Our target was an MmcQ/YjbR family DNA-binding protein from Amycolatopsis suaedae, or possibly one domain of it: MPTIDDVRDLSLALPDTTEGTHFRMPSFEVGGKHFAVVQKGKNRVLLYLAESDGRSAIAKDPQAVSESIRRDKWEGVWVDLSSVKAPTLKKLVTLAHKTKSG

We began with this 91-residue helical minibinder: SNEAEKLEALTDAYIASIEVFQAVEEADDEEKKIDILYDFLDVLKDALEDEPPEDEEGAYARMFRMLKGNAPILTAKKEELEKELREAEAQ

The two are predicted to dock like this:
């Protein structure tokens, strides 16, 4: 099962990625924008995917990937590290980074 | 361990709740202040989901109660700012 350290390693391997915090939660950022935020207490990561990409990811792995809606607007997906497979996590982290690299 | 990570996360949320008061004070407009409070109250909701037994003692229970005590204060501040924004828009 992937770990929080795996999220860090995957994120920091991507171009121009830095580690920061968002309300004291570890975050990974490109161009000053966070694309991943770790919620340690629940063993999950918020990935800021575009809605179409997020909906596709949920459909492919609904046990590990769920929507995050904030103030009635799409925010991204929660990925449960206790149930996601490592290749899926790598793919989604990479995609979130691409989304924010623009 | 999972228990250590849960306590660390709760402690971080408590520290963040204190820092949010400063961030709201420093924000340059009322809509931004409201946005900060909305976003952080969602963080608090998640952090406060695993309430310990009422009579439990120790670091986790103490931190939980401290953090829980901040939630109504932050909610009241958000509601105050929302009221002020509505009143300003009505003038």
């Amino acid at each position: 099962m992937p770990t929080i350290d795996d999220v860090r390693d995957l994120s920091l391997a991507l171009p121009d990625t830095t580690e920061g915090t968002h309300f004291r939660m570890p975050s990974f950022e490109v161009g000053g924008k966070h694309f991943a935020v770790v919620q340690k207490g629940k063993n999950r990561v918020l990935l800021y995917l575009a809605e179409s990409d997020g909906r596709s990811a949920i459909a492919k792995d609904p046990q590990a990937v769920s929507e995050s809606i904030r103030r009635d607007k799409w925010e991204g997906v929660w990925v449960d590290l206790s149930s996601v497979k490592a290749p899926t996590l790598k793919k989604l982290v990479t995609l979130a980074h691409k989304t924010k690299s623009g | 361990s999972n228990e250590a990570e849960k306590l660390e996360a709760l402690t971080d949320a408590y520290i963040a709740s204190i820092e949010v008061f400063q961030a709201v004070e420093e924000a340059d407009d009322e809509e931004k202040k409201i946005d900060i409070l909305y976003d952080f109250l969602d963080v608090l909701k998640d952090a406060l989901e695993d309430e310990p037994p009422e009579d439990e003692e120790g670091a986790y229970a103490r931190m939980f109660r401290m953090l829980k005590g901040n939630a109504p204060i932050l909610t009241a501040k958000k509601e105050e700012l929302e009221k002020e924004l509505r009143e300003a828009e009505a003038q």

The site on the target included F23, R24 and R71 in loops, K40, G41 and K42 in helical structure, and M25, Q39, R44, R70 and W78 on strands. The binder faced it with its first two helices. Every structure and binding outcome you will meet here was a computational estimate, and none was measured. Each mutant was made from, and compared with, the best design so far, which I'll call the working design.

We start with D35S and E49R, both on the binder's second helix. D35 had formed a salt bridge with the target's R71, and E49 another with its K42. This pair was predicted to weaken binding greatly. No reliable bound structure emerged, but an arginine facing K42 could have turned attraction into repulsion.

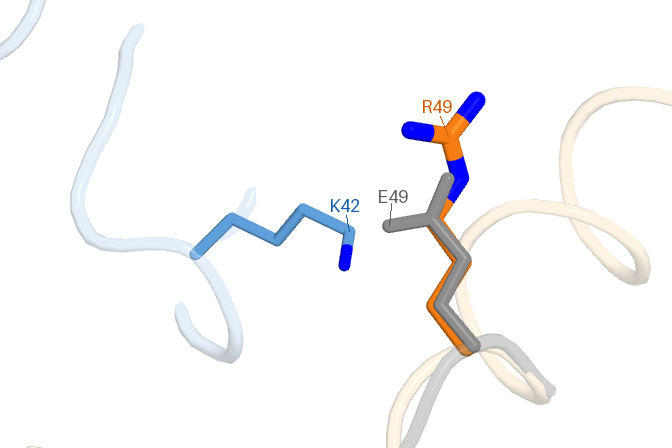
E49R near the target's K42, with the old side chain gray, the new one orange and target residues blue, as in all the close-ups. Throughout, dashed lines are the polar contacts of just the one model drawn; the description keeps to bonds found in a majority of the models.

The second mutant combined D35N with D46N. D35 had paired with R71, while D46, on the same helix, had hydrogen-bonded to the target's Q39 and formed salt bridges with its K42 and R44. The result was inferior by the score. N35 made a hydrogen bond to R71, but N46 only grazed its former partners. Asparagine has nearly the shape of aspartate without the charge, so lost attraction was a likely cause.

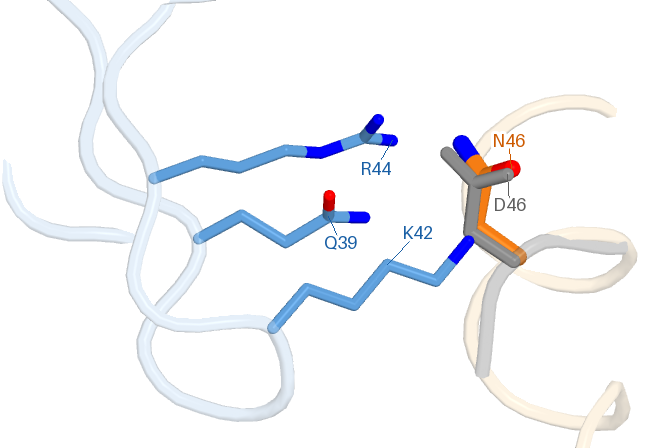
D46N with the target's Q39, K42 and R44.

Next came D39P and F40L, at neighboring binder positions that had both rested against the target's F23. Affinity was expected to fall sharply. The complex could not be modelled with confidence, though proline tends to disrupt a helix and leucine would have offered F23 no aromatic partner.

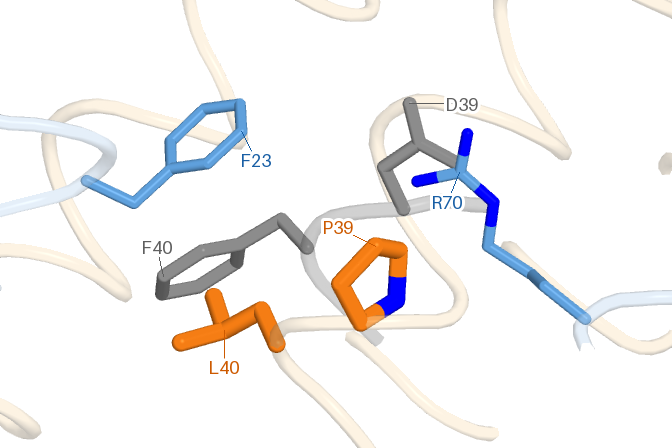
D39P and F40L with the target's F23 and R70.

D39M and D46E then altered the aspartate against F23 and the aspartate facing Q39, K42 and R44. Together they were predicted to diminish binding severely, and they gave no dependable pose. Glutamate kept the charge, so perhaps its extra length fitted poorly, or perhaps methionine was unsuitable at 39.

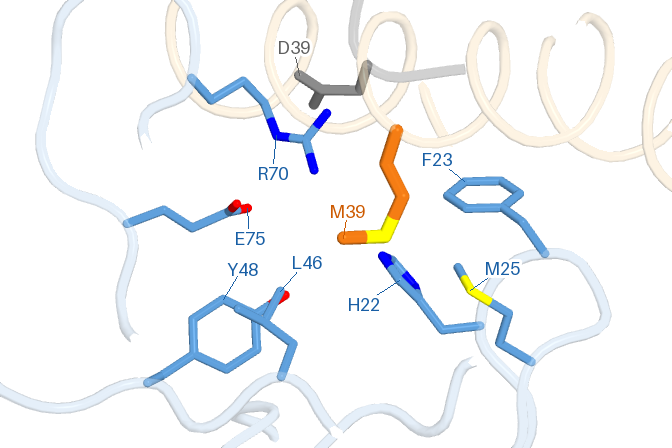
D39M among target residues including F23, M25 and R70.

Now take A16Q with E49K. A16, on the binder's first helix, had sat against the target's F23 and R24, and E49 had paired with K42. This mutant was far inferior by the score. Its placement was uncertain, leaving two suspects: glutamine may have crowded a space that suited alanine, and lysine may have been repelled by K42.

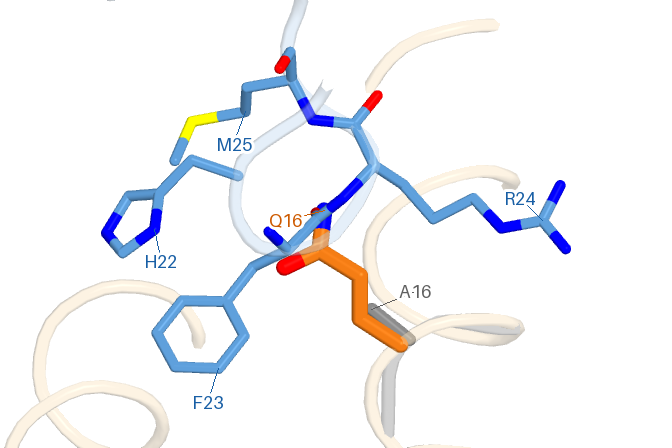
A16Q, laid onto the earlier design's pose, with the target's H22, F23, R24 and M25.

The sixth mutant carried A9P and F40V. The binder's A9 had just brushed the target's K40 and G41, and its F40 had lain against F23. The prediction was for much weaker binding. V40 still reached F23 and P9 made no lasting contact, but the first helix changed partners. Its E8 and E19 lost their salt bridges to the target's K40 and R24, and A16 left R24. Meanwhile its D12 paired with R24, and its E19 and A23 met F23. Proline may have distorted that helix, although the smaller valine could also have contributed.

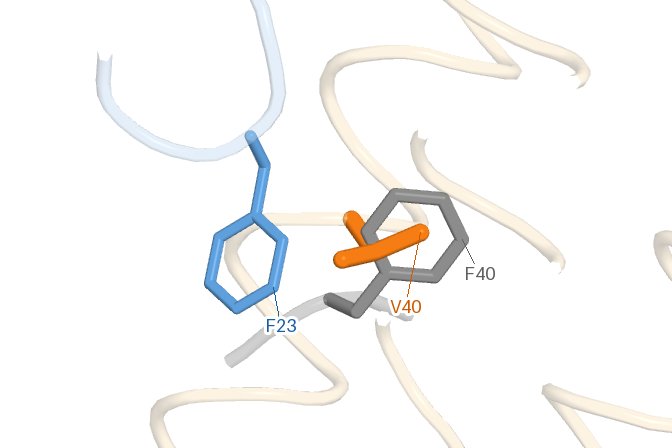
F40V with the target's F23.

With E19L and Y38E, the swaps fell on a glutamate that had paired with the target's R24 and a tyrosine that had leaned on its R71. They were expected to reduce affinity. E38 gained a salt bridge to R71, while L19 made no consistent contact. The binder's D12 picked up R24, and its I36 met F23 as its V20 let go. Apparently the new charge pairs did not make up for what was lost.

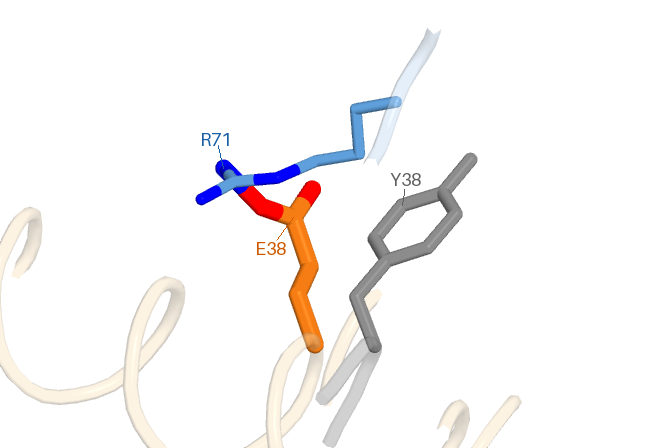
Y38E with the target's R71.

Then came A13Q on the first helix and I36L on the second. A13 had made no regular contact, and I36 had only skimmed the target's F23. This pair was predicted to strengthen binding, and it became the working design. Q13 hydrogen-bonded to the backbone of F23, and L36 settled against that residue. The binder's D12 also gained a salt bridge to the target's K40, while D46 lost some packing on Q39. Holding F23 more closely was a plausible reason, though the credit could not be divided between the swaps.

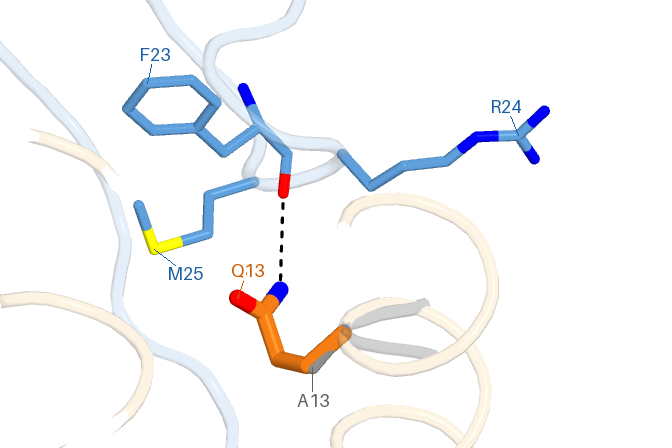
A13Q with the target's F23, R24 and M25.

On that background, D46N was tried alone. The aspartate had made a hydrogen bond to the target's Q39, a backbone hydrogen bond to K42 and a salt bridge to R44. This single swap was predicted to diminish binding. N46 retained only the backbone bond, and a salt bridge between the binder's D42 and the target's R70 disappeared too. The comparison suggested that the negative charge at 46 helped secure this stretch of helix.

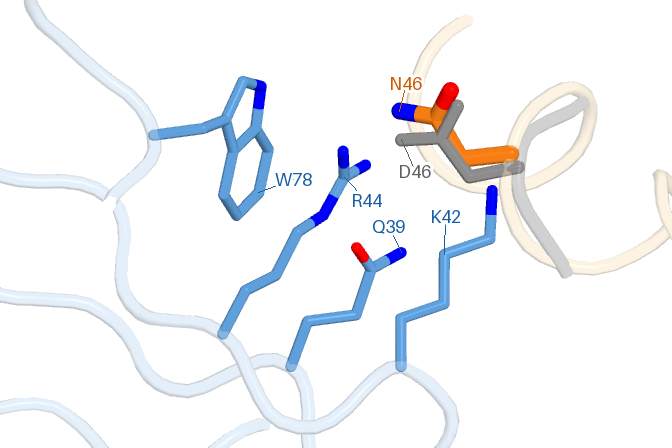
D46N with the target's Q39, K42, R44 and W78.

The tenth mutant joined Y38L to D46N, replacing the tyrosine against R71 and the aspartate that held Q39, K42 and R44. By the score, it was inferior to the working design. L38 stayed against R71, and N46 again kept just its backbone bond to K42. Since D46N had been unfavorable alone, it could have accounted for the decline.

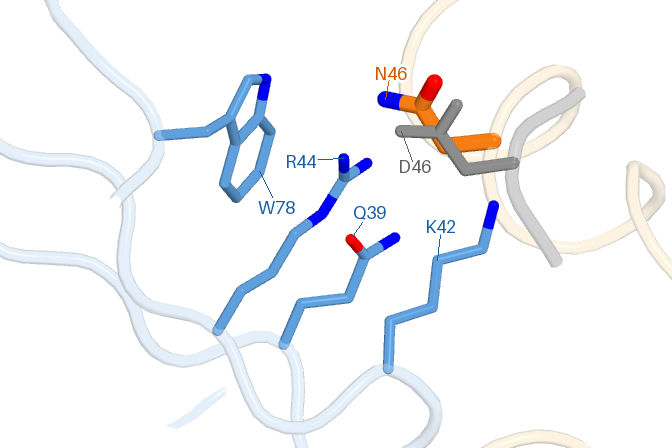
D46N, here made alongside Y38L, with the target's Q39, K42, R44 and W78.

Consider Q13W with D35Y. Q13 had hydrogen-bonded to the backbone of the target's F23, and D35 had paired with R71. These swaps were expected to enhance affinity, and both were carried forward. W13 lay against the target's M25 and Q39, whereas Y35 hardly reached R71. The binder's S1 gained a hydrogen bond to the backbone of the target's K40, and its D50 a salt bridge to K42. Tryptophan's broad ring may have buried more surface, though it was never tested alone. Evidently the salt bridge at 35 could be spared in this setting.

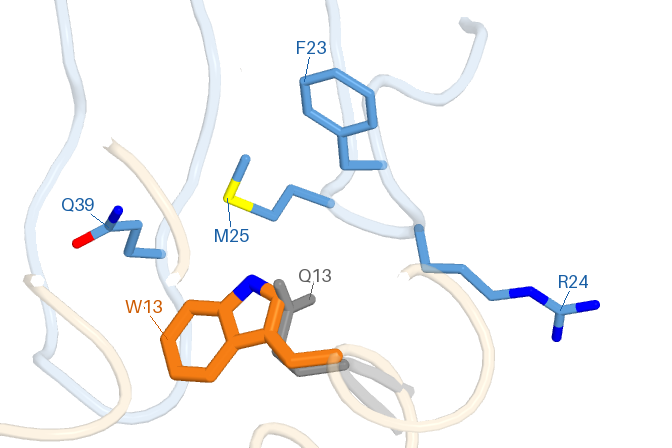
Q13W with the target's F23, R24, M25 and Q39.

F40Y and D46E followed, changing the binder's ring against F23 and its aspartate at Q39, K42 and R44. A large drop in affinity was expected, and no trustworthy complex was found. Both swaps looked conservative, but an added hydroxyl can be costly to bury, and an added methylene can push a charge past its partners.

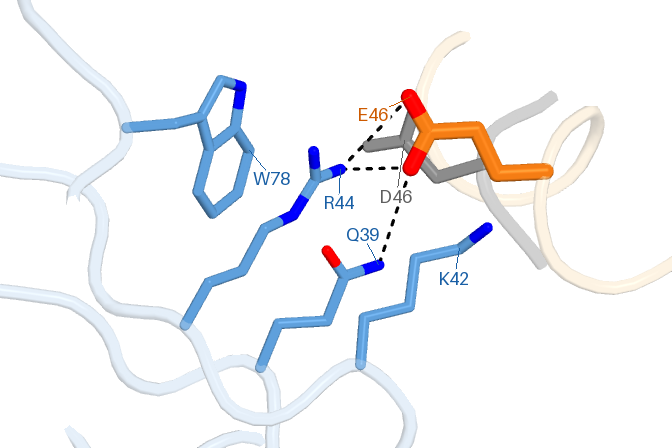
D46E with the target's Q39, K42, R44 and W78.

At the ends of the interface, E8L and E49R replaced glutamates that had paired with the target's K40 and K42, respectively. Binding was predicted to weaken drastically. With no convincing pose to inspect, I can only infer that removing one attraction and reversing another suited this basic surface badly. Every mutant with a positive residue at 49 had fared poorly, though always with a second swap present.

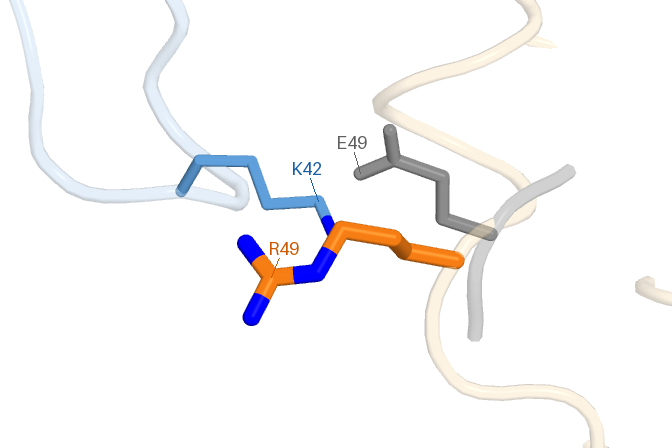
E49R, here made alongside E8L, with the target's K42.

We turn to D12A and V43I. The binder's D12 had touched R24 and paired with the target's K40, while its V43 had nestled against F23 and M25. The score placed this mutant far below the working design, and its bound arrangement was unresolved. Alanine could not have kept the salt bridge, and isoleucine may have overfilled a snug space.

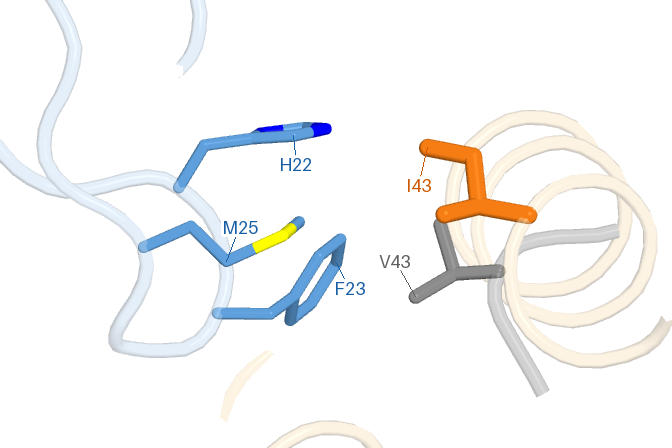
V43I with the target's H22, F23 and M25.

Y38L was then made by itself, at the tyrosine resting on the target's R71. It was predicted to boost binding, and it joined the working design. L38 still lay against R71, and the binder's D42 now formed a salt bridge with that arginine, although S1 lost its bond to the target's K40. The smaller side chain may have let R71 approach D42. This also fitted the idea that D46N had caused the earlier pair's decline.

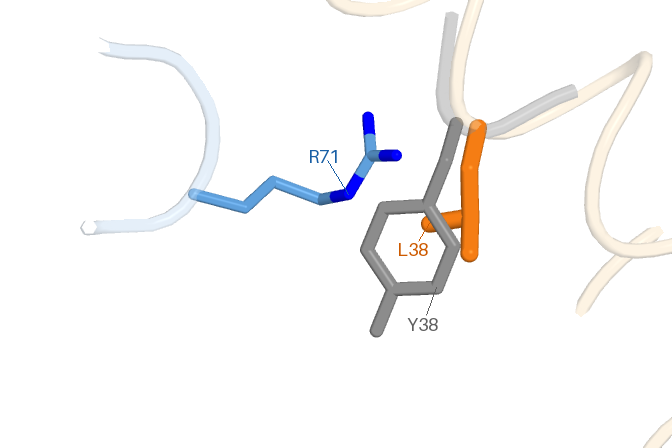
Y38L with the target's R71.

E82Q lay on the binder's third helix, where the glutamate had made no sustained contact with the target. Predicted binding was essentially unchanged, and the swap was not kept. Q82 made no such contact either, which probably explained why its charge mattered so little.

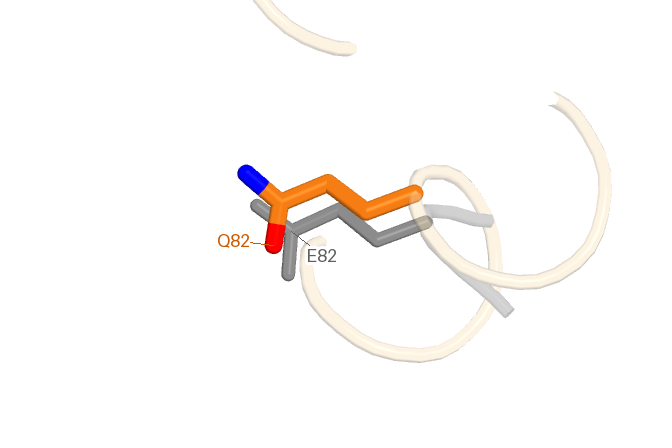
E82Q, with no target residue close enough to be drawn.

Another mutant combined D46N with E82Q. E82 had stood clear of the target, while D46 by now had salt bridges to both R44 and R70, besides its hydrogen bonds to Q39 and K42. This combination was expected to reduce affinity greatly. It yielded no credible pose. Because E82Q alone had made little difference, losing the charge at 46 was the likelier cause.

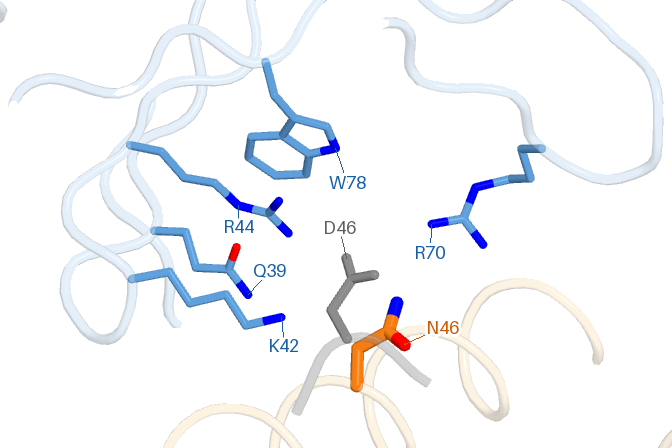
D46N with the target's Q39, K42, R44, R70 and W78.

The best design overall was therefore the one carrying A13W, D35Y, I36L and Y38L relative to the start. It was far superior to the starting design by the score, and its interface was predicted with confidence: SNEAEKLEALTDWYIASIEVFQAVEEADDEEKKIYLLLDFLDVLKDALEDEPPEDEEGAYARMFRMLKGNAPILTAKKEELEKELREAEAQ

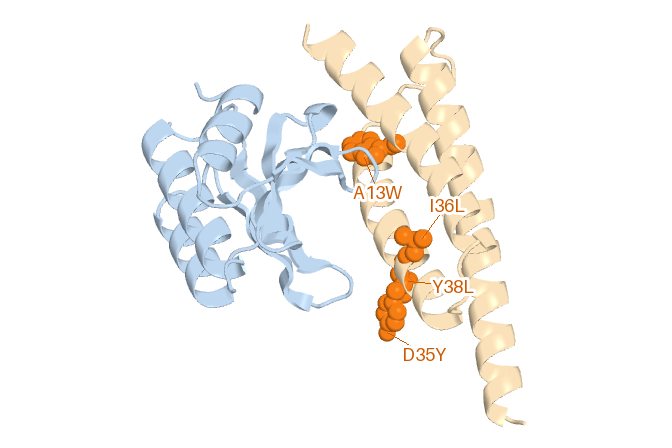
The whole final complex, with the target pale blue, the binder pale orange and the side chains that differ from the start as orange spheres.

So what did this target want? The predictions favored a largely nonpolar cradle for its F23 and M25. The binder's A16, V20, L36, D39, F40 and V43 surrounded F23, with V43 also reaching M25 and the large ring of W13 covering M25 and Q39. At binder position 38, leucine was preferred to tyrosine against R71.

Around that center, the predictions favored acidic side chains facing the target's lysines and arginines. The binder's E8 and D12 met K40, its E19 met R24, its D39 and D42 met R71, and its E49 and D50 met K42. The clearest case was aspartate at binder position 46, which engaged the target's Q39, K42, R44 and R70. An acid at 35 was dispensable.

The firmest thing to avoid was neutralizing D46. With less certainty, because these swaps only came in pairs, the predictions also argued against lengthening D46, placing a positive charge at 49, removing the acids at 8, 12, 19 or 39, enlarging A16 or V43, replacing the binder's F40, and putting proline into either binding helix.